Client: This site poses an awkward chemical problem. Greasy side chains line a groove, but lysines, acids and histidines crowd its rim, so a binder must bury oil without stranding charge. The target is a cytochrome b5 heme-binding domain-containing protein from Aspergillus, and the binder is a small three-helix protein.
Target sequence: MASSVPVYSRQDVSRHNTAKDLWIVIDKEVYDVTQFQAEHPGGEKILRKVAGKDATDKFLEYHGASILSRYRERSQVGVLKEETKPQEPKKGFLSRFFRS
Starting binder sequence: SAEEELREKLEDIYLNAWLGWFFAMRFGRENFDPRKYAEYKRRLSELFWRIYRAMESMDLEGAKELMRELSELMEEILRDA

Here is the predicted structure of the unmutated complex.
């Protein structure tokens, strides 16, 4: 059956913008990159440009959309909330996490 | 200044290299047997470090070429999966 993943608003994502808690958005998918940033020199500093923000345009500058589609199926922690009416089942469950 | 603009471009390239590396490493860990993953991991990591070195050297053309190589490796990984 269709899988259920957390849905986050842009405000939710924007709060994850520190070296100890760092999220990014690429093509409406939310990624927790906290552990990976610490594995390479300069990762924390360079990721500040997109920390808690949408990095889609920067990603697509050097990577194709088909690459993004294939890689993202297995790597996301959640999806970015659309400002349109939601059509996903079980949105009520996710609303408990958006009470901040 | 021209030097500040060059640094900004190199930092953007390095950010993109980091993002590509991030996706490819996660994908490879989950989709390949250990021997093939180890080979891709080695190639990805070496390429990423070369891009970092090019950024440190302010070598824009070198960084761009290495970024093309990274993108080609990412495509290869997807085809091989």
């Amino acid at each position: 059956m269709a899988s259920s993943v957390p849905v986050y608003s842009r405000q939710d994502v924007s709060r994850h913008n520190t070296a100890k808690d760092l999220w990014i958005v690429i093509d409406k998918e939310v990624y927790d990159v906290t552990q990976f940033q610490a594995e390479h020199p300069g990762g924390e500093k360079i990721l500040r440009k997109v920390a808690g923000k949408d990095a889609t345009d920067k990603f697509l500058e050097y990577h194709g959309a088909s690459i993004l589609s294939r890689y993202r199926e297995r790597s996301q922690v959640g999806v970015l909330k659309e400002e349109t009416k939601p059509q996903e089942p079980k949105k009520g469950f996710l609303s408990r996490f958006f009470r901040s | 200044s021209a030097e500040e603009e060059l640094r900004e471009k190199l930092e953007d390239i390095y950010l993109n290299a980091w993002l590509g590396w991030f996706f490819a490493m996660r994908f490879g860990r989950e989709n390949f047997d250990p021997r093939k993953y180890a080979e891709y991991k080695r190639r990805l990591s070496e390429l990423f470090w070369r891009i970092y070195r090019a950024m440190e050297s302010m070598d824009l053309e070198g960084a761009k070429e290495l970024m093309r190589e990274l993108s080609e490796l990412m495509e290869e990984i997807l085809r091989d999966a």

Consultant: One caution first: the structures and the effects on binding are all computed by a structure prediction model, and real binding may differ. Helix 1 of the binder makes most of the modelled contacts, with helices 2 and 3 adding to the edges.

Client: Hey, Asn16Ala, midway along helix 1: good idea or bad idea for binding?

Consultant: Neither, really; predicted binding holds steady, and the starting design remains the running best. Asn16's side chain hydrogen-bonds to the backbone of the target's Lys58, and Ala16 gives that up. Packing on the target's Tyr62 and a hydrogen bond from residue 16's own backbone to His63 both survive, which may be why little changes.

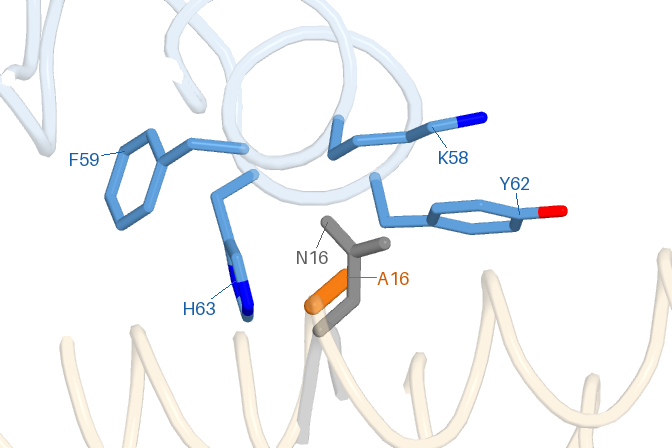
Asn16Ala, with the old side chain in gray, the new one in orange, and the target's Lys58, Phe59, Tyr62 and His63 in blue. Only one of the repeated predictions is pictured each time, with dashes for its possible hydrogen bonds; a bond that most other predictions lack is treated as absent in the text.

Client: Tell me whether the Trp18Met, Phe48Leu, Met67Ile variant gains or loses affinity for the target. That is one mutation in each helix.

Consultant: Neither; predicted affinity is unchanged, and the running best stays put. Met18 leaves the target's Val33 and Gln37 but keeps Phe36 and Leu47, and adds Gly43 and Ile46. Leu48 still packs on His40, and Ile67 on Tyr62. Each mutation swaps one greasy side chain for another, which probably explains the tie.

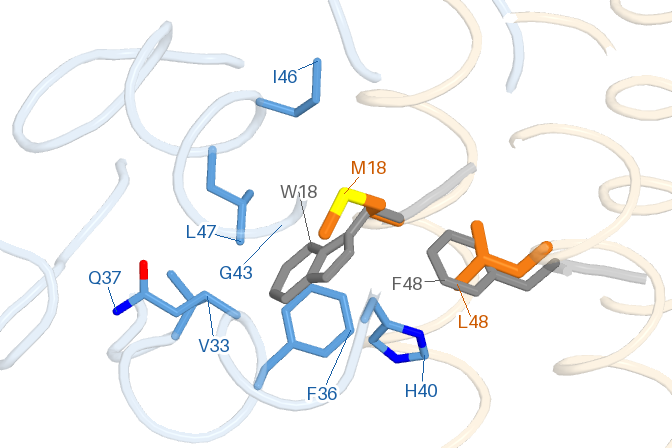
Trp18Met and Phe48Leu beside the target's Val33, Phe36, Gln37, His40, Gly43, Ile46 and Leu47.

Client: Rate Phe23Ser in helix 1, Tyr52Val in helix 2 and Leu78Val in helix 3, together: helps, hurts, or neutral?

Consultant: Hurts, by prediction, so none is kept. Phe23 packs on the target's Ile26, Tyr31, Phe59, Leu68, Tyr71 and Ser75; Ser23 keeps only Phe59. Val78 loses Tyr71 but holds Arg70, and residue 52 matters little before or after. A small, polar serine in a greasy pocket is the likeliest culprit, though the three are not separated.

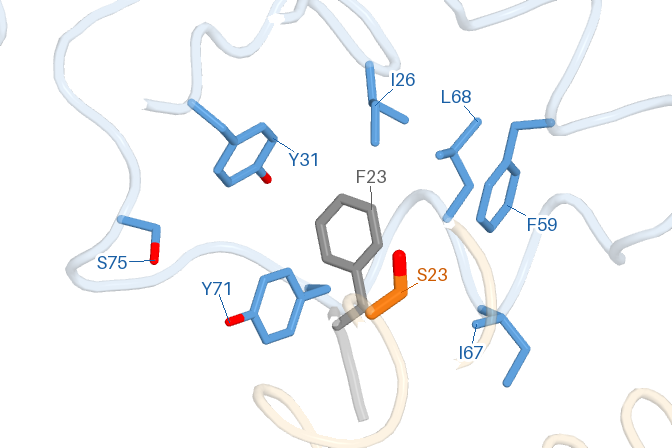
Phe23Ser beside the target's Ile26, Tyr31, Phe59, Ile67, Leu68, Tyr71 and Ser75.

Client: Is the binder predicted to bind better or worse after Glu8Arg, Leu15Asn and Phe23Val, all in helix 1?

Consultant: Much worse, according to the model, and the running best is unchanged. The variant has no reliable predicted placement, so only the old contacts can be read. Leu15 packs on the target's Ile46, Leu47, Val50 and Lys58, while Glu8 sits near Lys49. Polar Asn15 probably suits that greasy patch poorly, but the shares of blame are unknown.

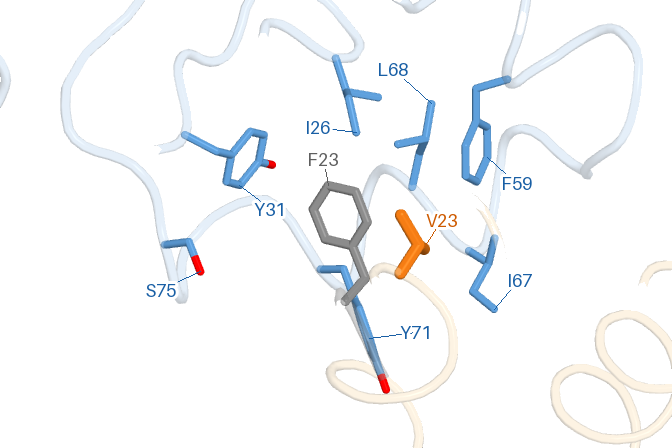
Phe23Val beside the target's Ile26, Tyr31, Phe59, Ile67, Leu68, Tyr71 and Ser75.

Client: Hey, Trp18Met, Phe23Val and Glu30Arg, again all in helix 1: good idea or bad idea for binding?

Consultant: Good idea; predicted affinity rises sharply, and all three carry forward as the new running best. Val23 keeps the target's Ile26, Phe59 and Tyr71 while dropping Tyr31, Leu68 and Ser75. Met18 holds Phe36, Ile46 and Leu47. Glu30 does almost nothing near the target's Arg74, whereas Arg30 forms a salt bridge with the target's Glu29. That pairing of opposite charges may help, but no single mutation can take the credit.

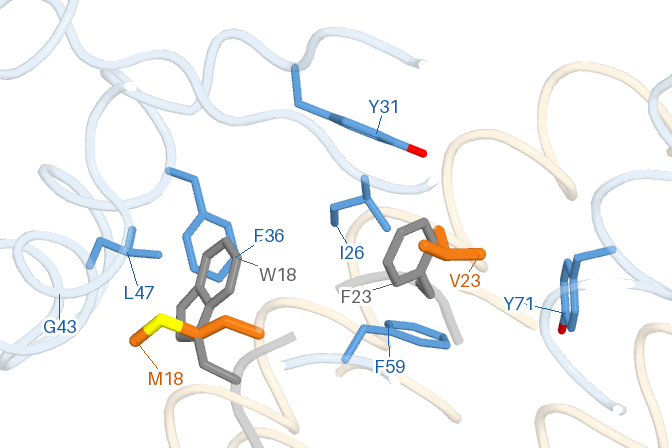
Phe23Val and Trp18Met beside the target's Ile26, Tyr31, Phe36, Gly43, Leu47, Phe59 and Tyr71.

Client: Tell me whether the Leu19Glu, Phe48Gly, Glu75Lys variant gains or loses affinity for the target.

Consultant: It loses a great deal of predicted affinity, so the running best stands. Leu19, in helix 1, packs on the target's Ile26, Ala55, Lys58 and Phe59. Phe48 covers Phe36 and His40, and Glu75, in helix 3, has a salt bridge with Arg70. The variant's own pose is too uncertain to read. Placing a charge at greasy position 19 is a plausible cause, among three.

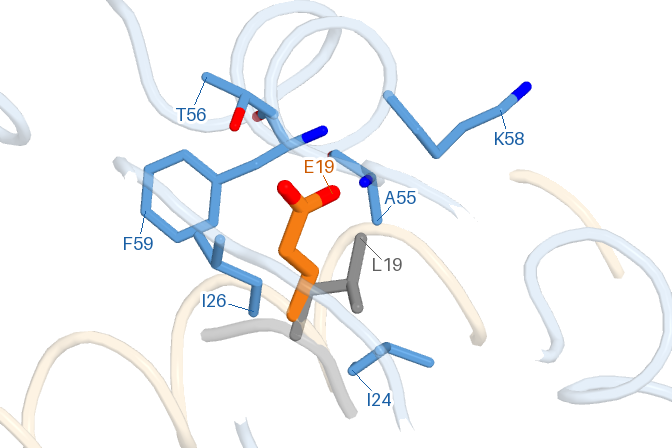
Leu19Glu, laid onto the earlier design's pose, beside the target's Ile24, Ile26, Ala55, Thr56, Lys58 and Phe59.

Client: Rate Ile13Leu, Asn16Gln and Val23Phe: helps, hurts, or neutral?

Consultant: Hurts badly, in the prediction, and nothing is kept. Leu13 still packs on the target's Tyr62. Gln16 even adds hydrogen bonds to Glu61 and to the backbone of Lys58, and Phe23 regains Tyr31. But Leu19 loses Ile26 and Ala55, and Leu15 loses Lys49. The bulkier side chains may disturb their neighbors; the contacts alone don't account for so large a drop.

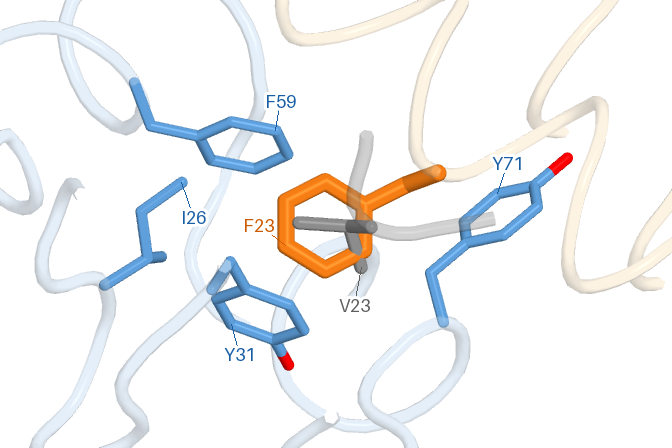
Val23Phe beside the target's Ile26, Tyr31, Phe59 and Tyr71.

Client: Is the binder expected to bind better or worse after Asn16Ala, Phe48Leu and Ser71Asp, the last of these in helix 3?

Consultant: Better, the model expects, and all three join the running best. Ala16 keeps the target's Tyr62 and its backbone hydrogen bond to His63, but lets go of Lys58. Leu48 keeps Phe36 and drops His40. Ser71 has only glancing contacts, while Asp71 hydrogen-bonds to His63. That new polar contact may contribute, though the trio is never split.

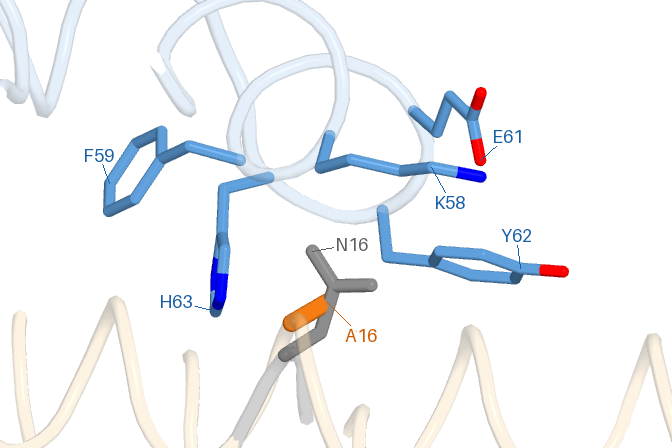
Asn16Ala beside the target's Lys58, Phe59, Glu61, Tyr62 and His63.

Client: Hey, Phe27Ile, Met67Lys and Glu75Ala: good idea or bad idea for binding?

Consultant: Bad idea; predicted binding drops, and the running best holds. Near the end of helix 1, Ile27 keeps the target's Tyr71 but loses Arg74. Lys67 trades packing on Tyr62 and His63 for a hydrogen bond to Tyr62's backbone. Ala75 abandons both Ile67 and the salt bridge with Arg70, and that lost charge pair may be part of the cost.

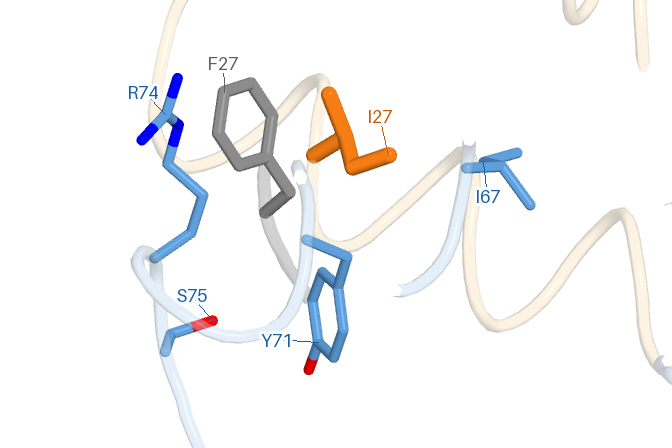
Phe27Ile beside the target's Ile67, Tyr71, Arg74 and Ser75.

Client: Tell me whether the Leu15Glu, Ala24Ile, Tyr52Glu variant gains or loses affinity for the target.

Consultant: It loses affinity, and heavily, by prediction; the running best is untouched. Glu15 gains salt bridges with the target's Lys49 and Lys58 but no longer packs on Val50, and the binder's nearby Glu11 loses its own salt bridge with Lys49. Ile24 loses Tyr71, and Glu52 loses Pro41. The new charge pairs apparently don't repay the lost greasy contact.

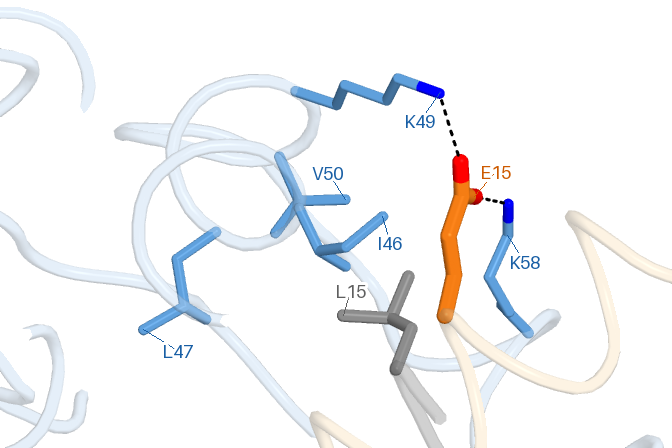
Leu15Glu beside the target's Ile46, Leu47, Lys49, Val50 and Lys58.

Client: Rate Ala24Leu, Phe27Trp and Leu48Val: helps, hurts, or neutral?

Consultant: Hurts, the model says, so all three are dropped. Leu24 loses the target's Tyr71, which Ala24 packs on, and Trp27 keeps Tyr71 but not Arg74. Val48 swaps Phe36 for His40. In helix 3, Met74 also loses Tyr71 and Glu75 loses its salt bridge with Arg70. Added bulk on helix 1 may be unsettling helix 3.

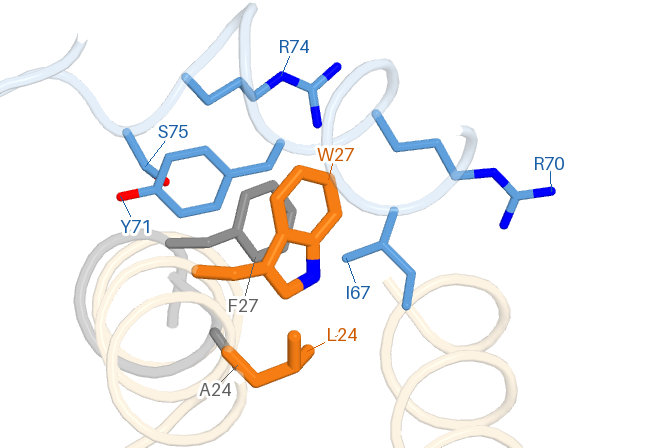
Phe27Trp and Ala24Leu beside the target's Ile67, Arg70, Tyr71, Arg74 and Ser75.

Client: Does the model have the binder binding more tightly or more weakly after Glu8Arg, Leu15Lys and Leu19Asp?

Consultant: Far more weakly, it predicts, and the running best stays. Lys15 still packs on the target's Ile46 and Val50 but loses Lys58, a residue of like charge. Asp19 keeps Ile26 and Phe59 but loses Ala55 and Lys58. Arg8 makes no steady contact. Charges replacing two greasy side chains are the likely trouble, though Glu8Arg came along too.

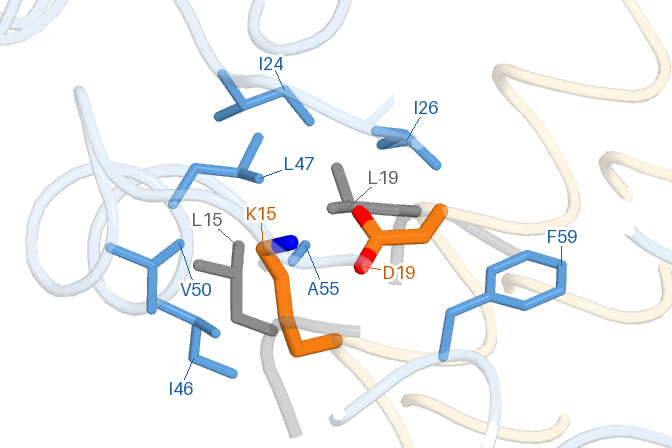
Leu15Lys and Leu19Asp beside the target's Ile24, Ile26, Ile46, Leu47, Val50, Ala55 and Phe59.

Client: Hey, Met18Gln, Val23Leu and Arg26Asn: good idea or bad idea for binding?

Consultant: Bad idea; predicted binding falls steeply, and none is kept. Gln18 loses the target's Ile46 but hydrogen-bonds to Gly43's backbone. Leu23 exchanges Ile26 for Tyr31. Arg26 has a salt bridge with Glu29 and a hydrogen bond to Val30's backbone, and Asn26 has neither. Losing that charge pair probably matters, but its share can't be isolated.

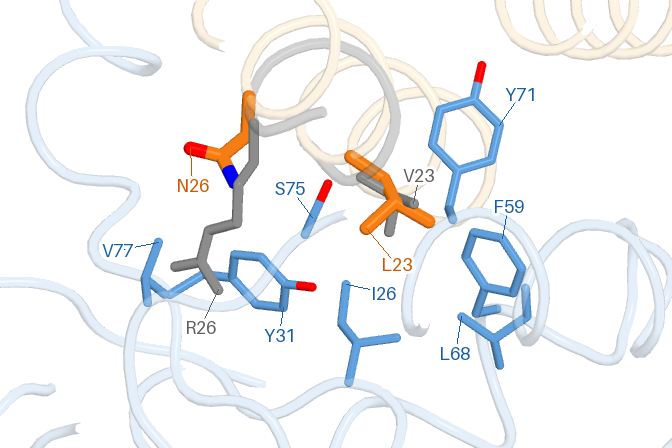
Val23Leu and Arg26Asn beside the target's Ile26, Tyr31, Phe59, Leu68, Tyr71, Ser75 and Val77.

Client: Tell me whether the Ala17Gln, Ala24Tyr, Ile77Tyr variant gains or loses affinity for the target.

Consultant: It loses a lot of affinity in the prediction, leaving the running best as it was. Tyr24 keeps the target's Tyr71 and actually gains Ile67, while residues 17 and 77 stay marginal. Meanwhile Asp71 and Met67 both lose His63. The large new side chains may shift helix 3, but the contacts don't fully explain the fall.

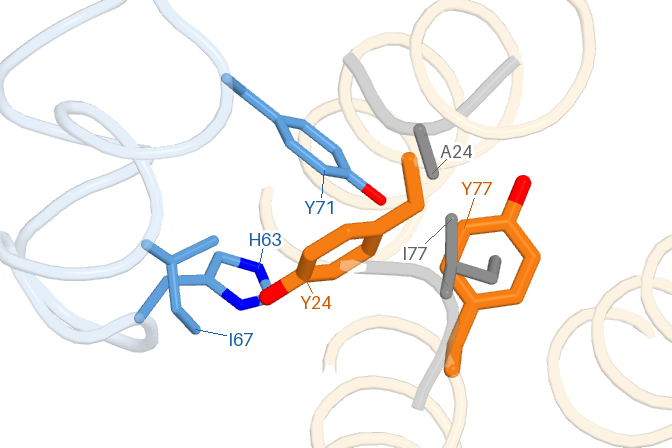
Ala24Tyr and Ile77Tyr beside the target's His63, Ile67 and Tyr71.

Client: Rate Leu19Met, Leu70Val and Asp71Phe: helps, hurts, or neutral?

Consultant: Hurts, by the model's estimate, and the running best remains. Met19 keeps every contact Leu19 has, and residue 70 only grazes the target's His63 either way. Phe71 packs on Ile67 but loses Asp71's hydrogen bond to His63. That lost polar contact is the clearest change, though not a proven cause.

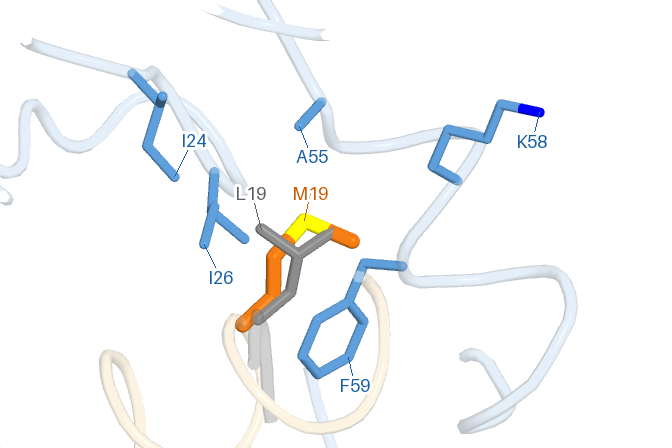
Leu19Met beside the target's Ile24, Ile26, Ala55, Lys58 and Phe59.

Client: Is the binder predicted to bind better or worse after Asp12Asn, alone, near the start of helix 1?

Consultant: Better, the model predicts, and Asn12 enters the running best. Asp12 has salt bridges with the target's Lys49 and Lys58 but also lies close to Glu61, a like charge. Asn12 keeps a hydrogen bond to Lys49. Relief from that repulsion may outweigh the lost salt bridges. As a lone mutation, it earns the predicted gain itself.

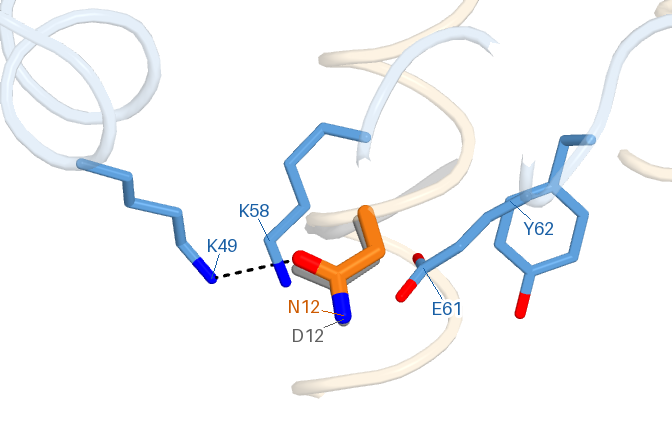
Asp12Asn beside the target's Lys49, Lys58, Glu61 and Tyr62.

Client: Hey, Lys9Asn, Ala16Leu and Asp71Asn: good idea or bad idea for binding?

Consultant: Bad idea; binding is predicted to drop, and the running best stands. Leu16 adds packing on the target's Lys58 and Phe59, yet Ile13 loses Tyr62. Asn71 loses its hydrogen bonds to His63 and to Gly64's backbone, while residue 9 hardly matters. Leucine's extra bulk may cost more than it earns, but Asp71Asn could equally be to blame.

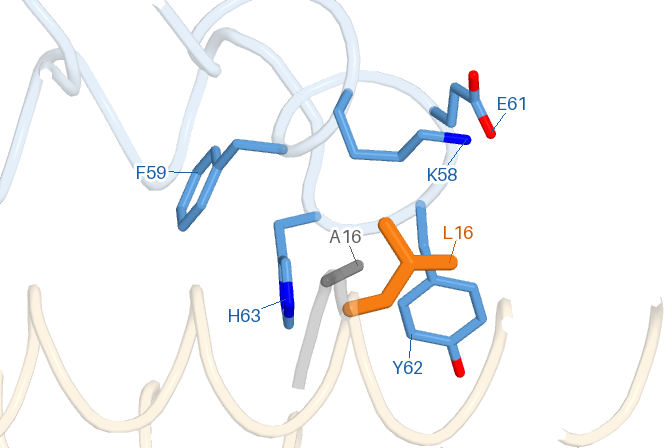
Ala16Leu beside the target's Lys58, Phe59, Glu61, Tyr62 and His63.

Client: Tell me whether the Leu19Lys, Phe22Leu, Met74Leu variant gains or loses affinity for the target.

Consultant: It loses affinity, by a wide predicted margin, so nothing changes in the running best. Phe22 packs on the target's Ile24, Ile26, Tyr31, Val33, Phe36 and Leu47, and Met74 on Ile67 and Tyr71. The variant's pose is too unsure to show what replaces them. A charged Lys19 in a greasy pocket is a reasonable suspect.

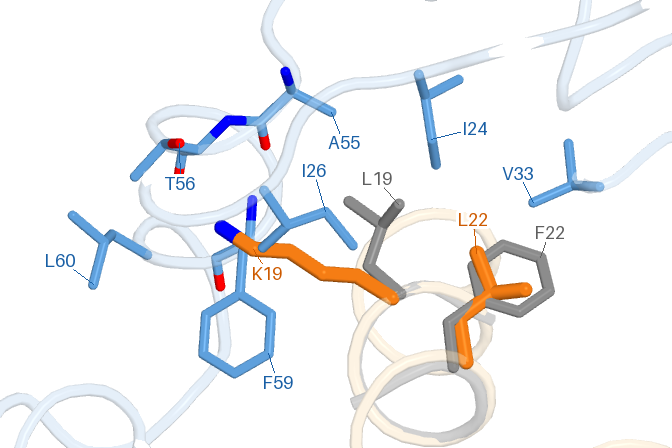
Leu19Lys and Phe22Leu, laid onto the earlier design's pose, beside the target's Ile24, Ile26, Val33, Ala55, Thr56, Phe59 and Leu60.

Client: So which design is the overall best, and what does it carry?

Consultant: The one with Asp12Asn, Asn16Ala, Trp18Met, Phe23Val, Glu30Arg, Phe48Leu and Ser71Asp. Its predicted affinity is far above that of the starting design.
Final binder sequence: SAEEELREKLENIYLAAMLGWFVAMRFGRRNFDPRKYAEYKRRLSELLWRIYRAMESMDLEGAKELMRELDELMEEILRDA

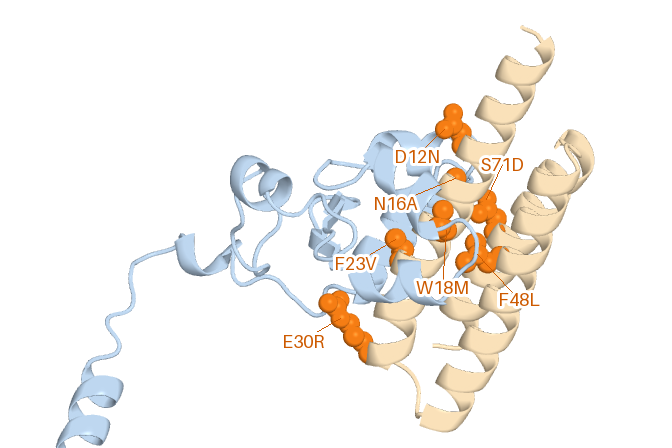
The whole final complex, with the target in pale blue, the binder in pale orange, and the side chains that differ from the start as orange spheres.

Client: What does this target want from a binder?

Consultant: The predictions favor a greasy face on helix 1: Leu15, Met18, Leu19, Phe22 and Val23 against the target's isoleucines, Phe36, Leu47 and Phe59. Avoid polar or charged residues at 15 and 19; every such variant falls far behind, though always with other mutations alongside. At 23, valine looks better than phenylalanine, leucine or serine, with the same doubt.

Keep Ala24 small, since isoleucine, leucine and tyrosine all appear in losing sets. At 16, alanine matches asparagine when tested alone, and larger residues appear only in losing sets.

Around the rim, match charge with care. Asn12 beside the target's Lys49 and Glu61 is the best-supported choice, because it was tested alone. Arg26 facing Glu29, Asp71 facing His63 and Glu75 facing Arg70 also look worth keeping, though their replacements were only tried in company.